The target is a DUF2247 domain-containing protein from Bacilli.

Target sequence: MSKKYDFFEFSQAKIKWTWQELLFGMEDKIIGREDIINYATHILNEGILGFDLVLKVAIADEYEDILPYIHELINLETFEGNSIIQDKWRYVILKELHNKKSDYDNFNEKVEEIYADFDYPEDMAGFIGYMPSIDGKSMEESWQEYLNKAKENFKSI

Starting minibinder sequence: SKEENAAGKLALIYLVRRIKRERRDGEMTDDEAADELYDFLAPRLPDPDFRASIERIYELARDGRFDDAVIFAYLAFRRAAR

The predicted pose of the binder on its target:
């Protein structure tokens, strides 16, 4: 089964994820089951809350249901609002798409797909190709404004 | 060394995934799985201080408590890194 965004490569090395965020990403088809198993494998070298559960995820075979372990891990976390989770995923998806913009003749169509998938967020309006610019900013200026603001919002993660 | 212990922890995870698959497919017995785990651990944790840990891990694996054995194996590597 293909993932929702074919350009998106899940990164384990530079971003810390909560299990709430990972569950959302898997259920929304942004990442696959194997991405979660690889993330669990990666973080075991840091000493972690819920170590025995993370280990069970990391050693899961291809038929083992990992959802019970993920739900137990989520129970160890502080609640995170769904809008915050969605905004974080949107940011990392858009950041990677923007980094790869020269790879795609259909770059603007990919941006429009994300815009629609996340229910038309207002902070993307300035870099949607079919929308007029109201404030005189170039599309790239609007991209940088978004990316810089989102980076500050999520830098502690 | 810390690098060898980190590589050992990762290698343990891949070994366990294979063992679990082969056990599920009927291609490996519990005793064979325990033997493979022991043969993996013994050369990688040669310090006599880990002998009791390795023997306990083997006992757990033979008793059908393979996931518990793996937890203790991973913790042994983490302790050895100190």
């Amino acid at each position: 089964m293909s993932k929702k965004y074919d350009f998106f490569e899940f990164s384990q090395a530079k971003i810390k994820w909560t299990w709430q965020e990972l569950l959302f990403g898997m259920e929304d088809k942004i990442i696959g089951r194997e991405d979660i198993i690889n993330y669990a494998t990666h973080i075991l070298n840091e000493g972690i809350l819920g170590f025995d559960l993370v280990l069970k995820v990391a050693i899961a075979d291809e038929y083992e249901d990992i959802l019970p372990y993920i739900h137990e891990l989520i129970n160890l976390e502080t609640f995170e609002g769904n809008s915050i989770i969605q905004d974080k995923w949107r940011y990392v998806i858009l950041k990677e798409l923007h980094n790869k913009k020269s790879d795609y003749d259909n770059f603007n169509e990919k941006v429009e797909e994300i815009y629609a998938d996340f229910d038309y967020p207002e902070d993307m309006a300035g870099f949607i190709g079919y929308m007029p610019s109201i404030d005189g900013k170039s599309m790239e200026e609007s991209w940088q404004e978004y990316l810089n603001k989102a980076k500050e919002n999520f830098k502690s993660i | 060394s810390k690098e060898e212990n980190a590589a050992g922890k990762l290698a343990l995870i891949y070994l366990v995934r294979r063992i679990k698959r082969e056990r599920r497919d009927g291609e490996m017995t519990d005793d064979e799985a325990a033997d493979e785990l022991y043969d993996f651990l013994a050369p990688r944790l040669p310090d006599p201080d880990f002998r009791a840990s390795i023997e306990r891990i083997y006992e757990l694996a033979r008793d059908g408590r393979f996931d518990d054995a793996v937890i203790f194996a991973y913790l042994a590597f983490r302790r050895a890194a100190r």

Every structure and outcome here comes from computation, and none from measurement.

How does the binder mutant Val16Tyr stack up against the starting design on predicted binding? It falls behind. Val16, in the binder's first helix, rests against the target's Ile59. With tyrosine there, the binder cannot be placed reliably on the target, which suggests that the ring is too bulky for the space. The starting design remains the template, the best design so far and the basis for the next mutant.

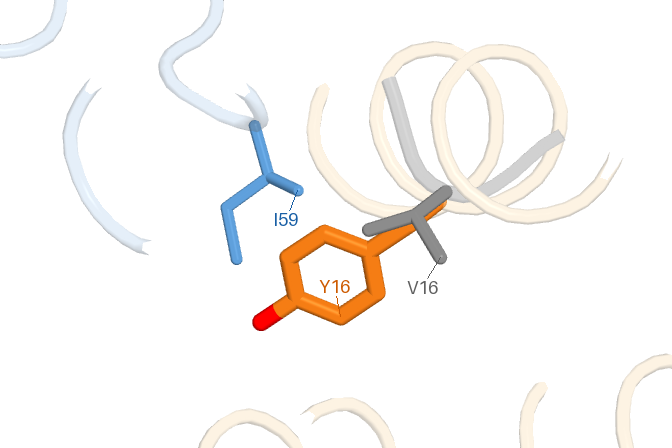
Val16Tyr beside the target's Ile59, with the old side chain in gray, the new one in orange and the target in blue. The close-ups each come from a single predicted structure, whose polar contacts are dashed; only those that persist from model to model count as bonds in the text.

With Arg78Glu, would the binder be expected to hold the target more firmly? Yes, far more firmly. Arg78, in the binder's fourth helix, only grazes the target's Gly47 and Phe51, whereas the glutamate lies against the target's Glu46. That brings negative charges together, which is normally unfavorable, so these contacts do not explain the gain. The mutant becomes the template.

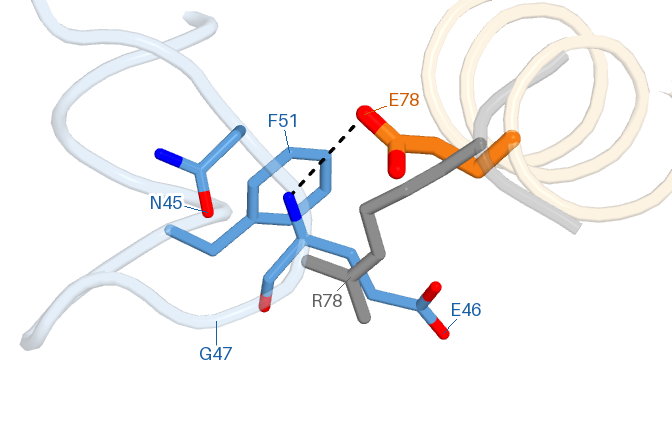
Arg78Glu with the target's Asn45, Glu46, Gly47 and Phe51.

Does a mutant combining Val16Trp and Tyr74Trp retain, exceed or fall short of the template's predicted binding? It falls far short. In the template, Val16 touches the target's Ile59, while Tyr74, in the fourth helix, hydrogen-bonds to the backbone of the target's Leu44 and nestles among Leu44, Phe51 and Leu55. The mutant has no dependable modelled position. Either tryptophan could crowd the interface, and the tyrosine hydroxyl is gone too, but these effects cannot be separated.

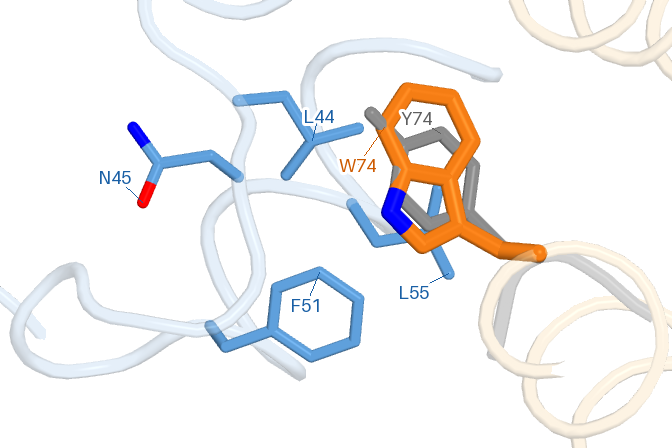
Tyr74Trp with the target's Leu44, Asn45, Phe51 and Leu55.

Is Leu75Lys likely to hurt the interaction with the target? No, the predicted interaction stays about the same. Leucine and lysine at this fourth-helix position both contact the target's Glu46 and Phe51, so the hydrocarbon stretch of lysine may stand in for leucine. With no clear gain, the template keeps Leu75.

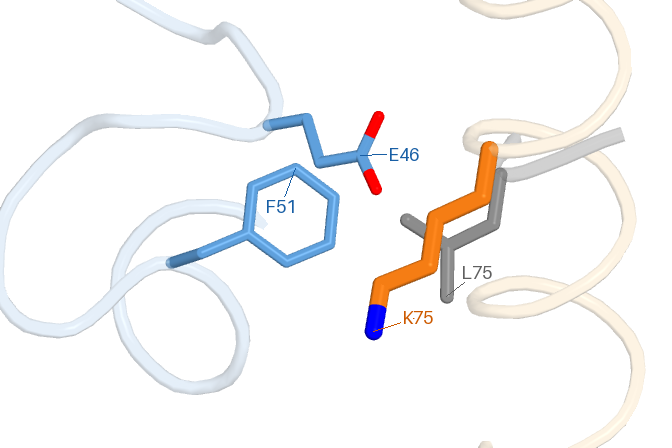
Leu75Lys next to the target's Glu46 and Phe51.

Would you expect Lys20His together with Arg24Asp to help the binder engage the target? No, the pair is predicted to hinder engagement greatly. On the binder's first helix, Lys20 forms a salt bridge with the target's Glu64, and Arg24 forms one with the target's Asp61 while leaning on Tyr63. Histidine preserves the lysine's hydrogen bond to the backbone of the target's Ile59, but the salt bridges vanish and the new aspartate sits near the like-charged Asp61.

Elsewhere, the binder's Arg21 gains a backbone hydrogen bond with Asp61, and its Val70 loses touch with Ile59. The likely trouble is the loss of positive charge facing an acidic target loop, though neither change is tested alone.

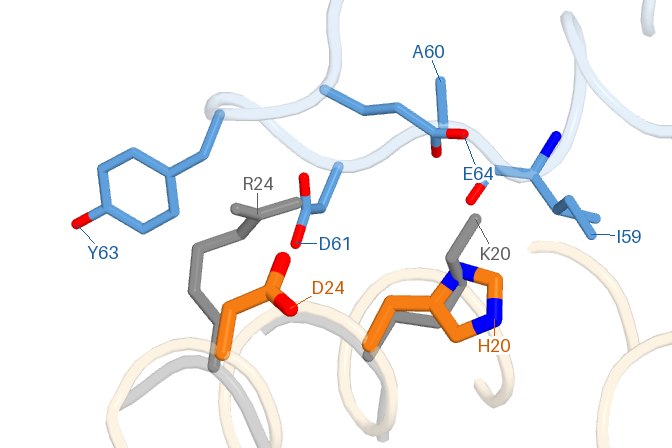
Lys20His and Arg24Asp with the target's Ile59, Asp61, Tyr63 and Glu64.

Does Val70Arg improve predicted binding, or is it a liability? It is a serious liability. Val70, in the binder's fourth helix, makes a nonpolar contact with the target's Ile59, and the arginine mutant yields no trustworthy arrangement of the complex. A long, charged side chain is probably hard to accommodate against this hydrophobic surface.

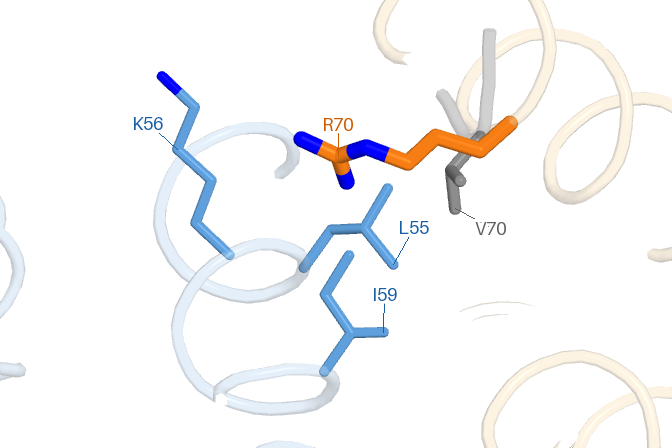
Val70Arg facing the target's Leu55, Lys56 and Ile59.

Where does Ile13Val stand against the template on computed binding? Behind it. From the binder's first helix, Ile13 reaches the target's Thr41, Ala58 and Ile59. Valine is similarly branched but one carbon smaller, and it keeps only the contact with Ile59. The extra reach of isoleucine appears to matter, and the template retains it.

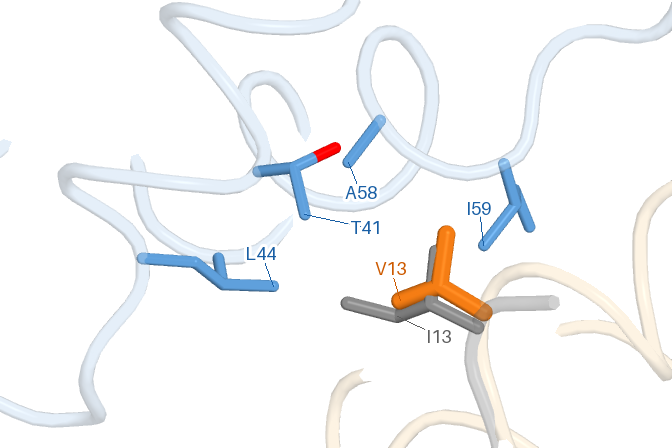
Ile13Val with the target's Thr41, Leu44, Ala58 and Ile59.

If the binder carries both Ile13Ala and Arg17Leu, is its predicted grip any firmer? No, it is much weaker. Beside Ile13 on the binder's first helix, Arg17 hydrogen-bonds to the target's Thr41 and the backbone of Ala58, and both binder residues lie against the target's Ile59. The mutant's placement is too uncertain to read contacts from. Alanine presumably gives up packing, and a leucine side chain cannot form hydrogen bonds, but the share of each in the loss is unknown.

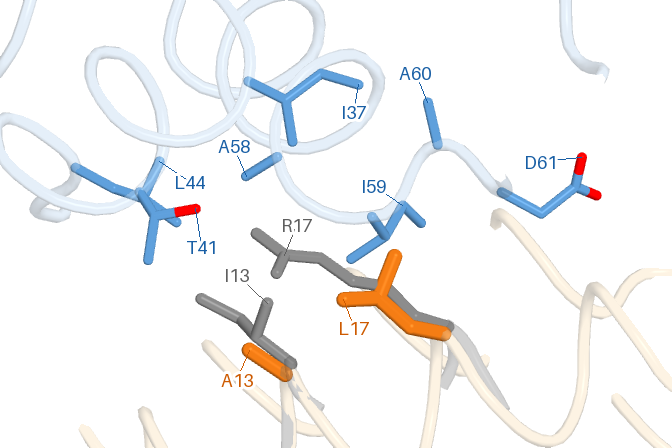
Ile13Ala and Arg17Leu overlaid on the template's pose, near target residues including Thr41, Ala58 and Ile59.

Does Ala52Arg match, surpass or trail the template's modelled binding? It roughly matches it. Position 52 is in the binder's third helix, where neither alanine nor arginine makes a lasting contact with the target. That is probably why so large a shift in size and charge matters so little. The change is not carried forward.

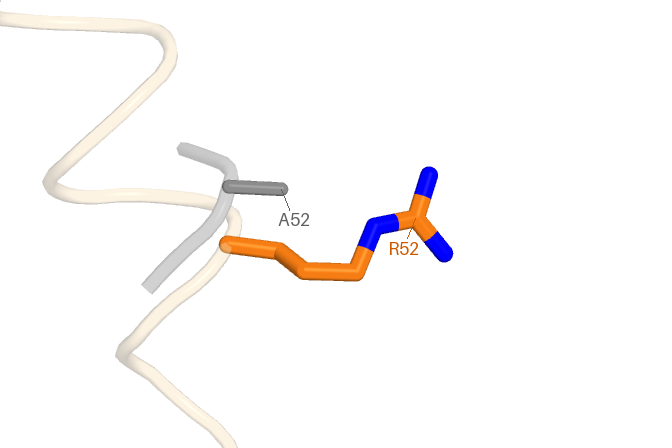
Ala52Arg, with no target residue close enough to draw.

Are Arg21Phe and Arg24Phe together likely to harm the interaction? Yes, the predicted harm is large. On the binder's first helix, Arg21 only brushes the target's Asp61 and Glu62, while Arg24 has its salt bridge to Asp61 and its contact with the target's Tyr63. Both phenylalanines settle against Tyr63, but the salt bridge is lost. Taken as a pair, aromatic rings seem a poor substitute for positive charge beside this acidic loop.

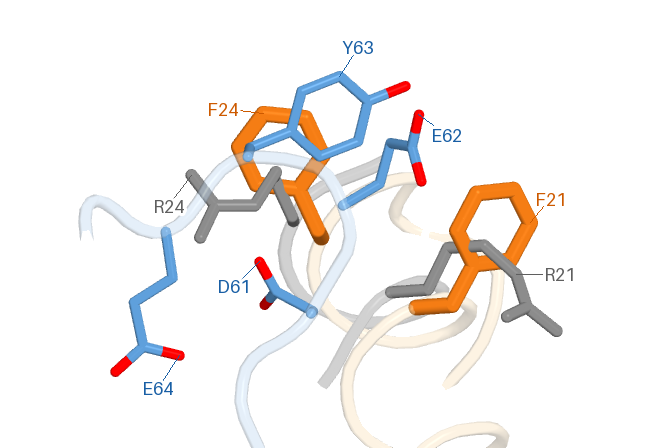
Arg21Phe and Arg24Phe along the target's Asp61, Glu62, Tyr63 and Glu64.

Should Glu4Asp help this binder engage the target? No, predicted engagement seems unaffected. The change shortens a side chain early in the binder's first helix while keeping its negative charge, and neither version touches the target consistently. The template stays as it is.

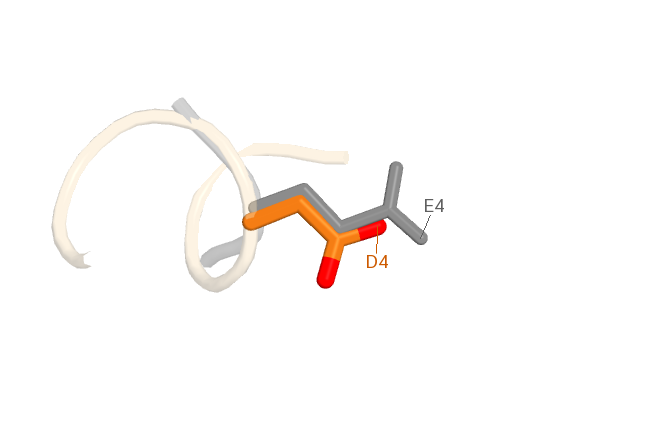
Glu4Asp, with no target residue within drawing range.

Is the pairing of Ala6Glu and Phe72Glu an improvement or a liability? It improves predicted binding. Position 6 is in the binder's first helix and position 72 in its fourth, and neither has a stable target contact before or after. The binder's Lys20 does gain packing against the target's Ile59, so the effect may be indirect, but the contacts offer no clear explanation and neither change can take the credit alone. Both enter the template.

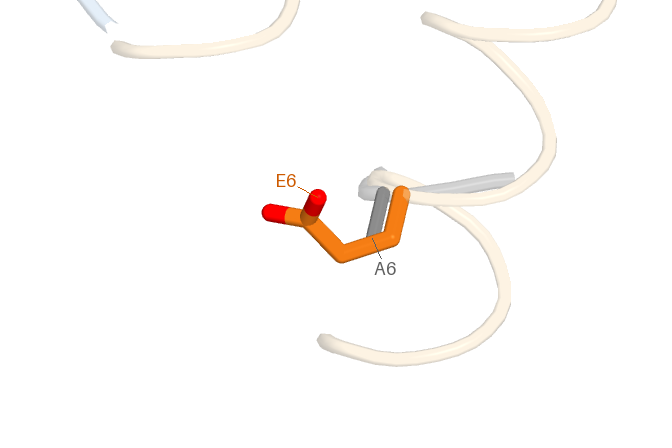
Ala6Glu, with no target residue near enough to show.

How does Ile13Met compare with the template on predicted binding? It is far behind. Methionine keeps the isoleucine's contacts with the target's Thr41 and Ile59 but trades Ala58 for Leu55, and the binder's Tyr74 picks up a contact with the target's Asn45. These shifts alone do not account for so large a drop. Since valine also does worse, this first-helix site may need isoleucine's particular combination of size and branching.

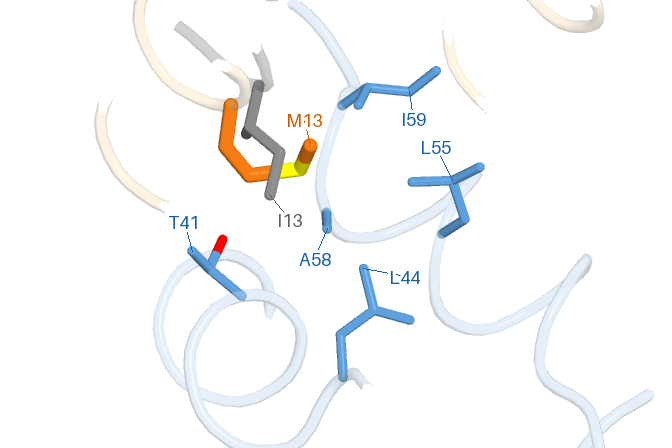
Ile13Met among the target's Thr41, Leu44, Leu55, Ala58 and Ile59.

Would a binder with Leu10Met and Lys20Ile hold on more tightly? No, its modelled hold is far looser. Both changes are in the first helix. Methionine turns a glancing touch on the target's Thr41 into real packing. Isoleucine stays against the target's Ile59 but loses the lysine's hydrogen bond to that residue's backbone and its salt bridge with the target's Glu64. The missing salt bridge is a plausible cause, as in the mutant containing Lys20His, although a cost from Leu10Met cannot be excluded.

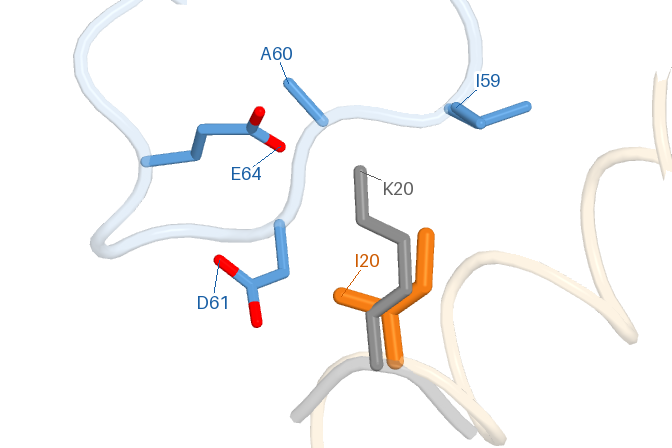
Lys20Ile with the target's Ile59, Ala60, Asp61 and Glu64.

With Ile71Tyr and Tyr74His, does predicted binding hold level, exceed the template's or fall short? It falls short by a wide margin. On the binder's fourth helix, Ile71 contacts the target's Asp52 and Leu55, and tyrosine there swaps Asp52 for Phe51. Histidine at position 74 still meets the target's Leu44 and Phe51 but lacks the hydrogen bond to the Leu44 backbone, perhaps because it is too short. Either change, or both, could be responsible.

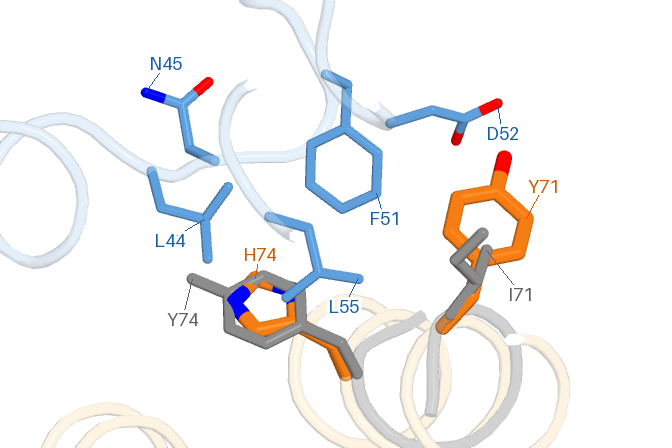
Ile71Tyr and Tyr74His with the target's Leu44, Asn45, Phe51, Asp52 and Leu55.

Is Val16Ala likely to weaken the interaction? No, it is predicted to help. Alanine on the binder's first helix still touches the target's Ile59, and the binder's Arg24 gains packing against the target's Asp61. The improvement comes even though the binder's Lys20 loses its hydrogen bond to the Ile59 backbone and its Asp67 lies near the target's like-charged Glu64. Given the poorer results of the tyrosine and tryptophan mutants, a small side chain here may let the helix settle more comfortably. The change is kept.

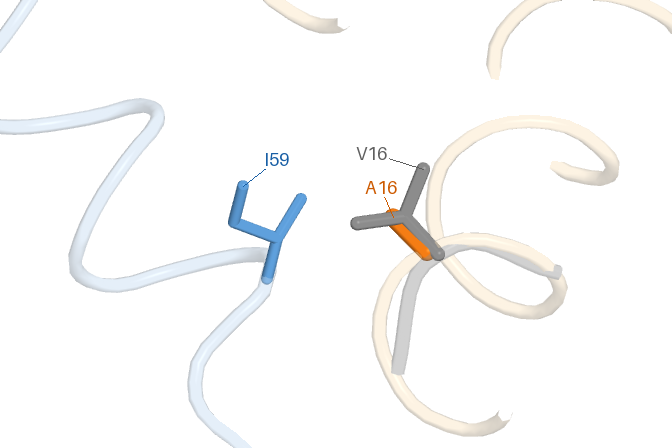
Val16Ala beside the target's Ile59.

The best design overall carries Ala6Glu, Val16Ala, Phe72Glu and Arg78Glu. Its predicted binding is far better than that of the starting design, and its interface is modelled with confidence.

Final sequence: SKEENEAGKLALIYLARRIKRERRDGEMTDDEAADELYDFLAPRLPDPDFRASIERIYELARDGRFDDAVIEAYLAFERAAR

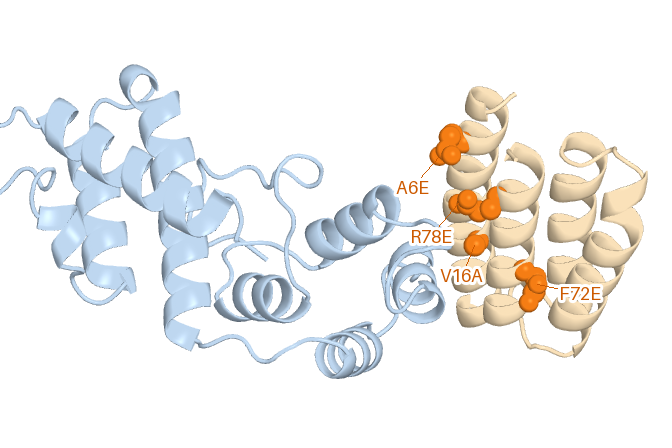
The whole final complex, with the target in pale blue, the binder in pale orange and the side chains that differ from the start as orange spheres.

The predictions favor a binder whose first and fourth helices surround the target's Ile59 with closely fitted nonpolar side chains: isoleucine at 13, a small residue such as alanine at 16, and valine at 70. The binder's Ile71 and Tyr74 extend this packing over the target's Leu55, Phe51 and Leu44. Hydrogen bonds from the binder's Tyr74 and Arg17 reach the target's backbone, and positive side chains at 20, 21 and 24 pair with the target's Glu64, Glu62 and Asp61, respectively. Positions 17, 20, 21, 24, 71 and 74 are altered only in double mutants, so their individual importance is inferred.

The predictions also prefer glutamate to arginine at binder position 78, despite the target's nearby Glu46, which forms a salt bridge with the binder's Arg82 in the final design. Glutamates at 6 and 72 are favored as a pair, while positions 4, 52 and 75 tolerate the changes tried. The things to avoid appear to be bulky rings at 16, arginine at 70, a shorter or unbranched side chain at 13, combinations that replace Arg17 or Tyr74, and the removal of positive charge facing the target's acidic loop.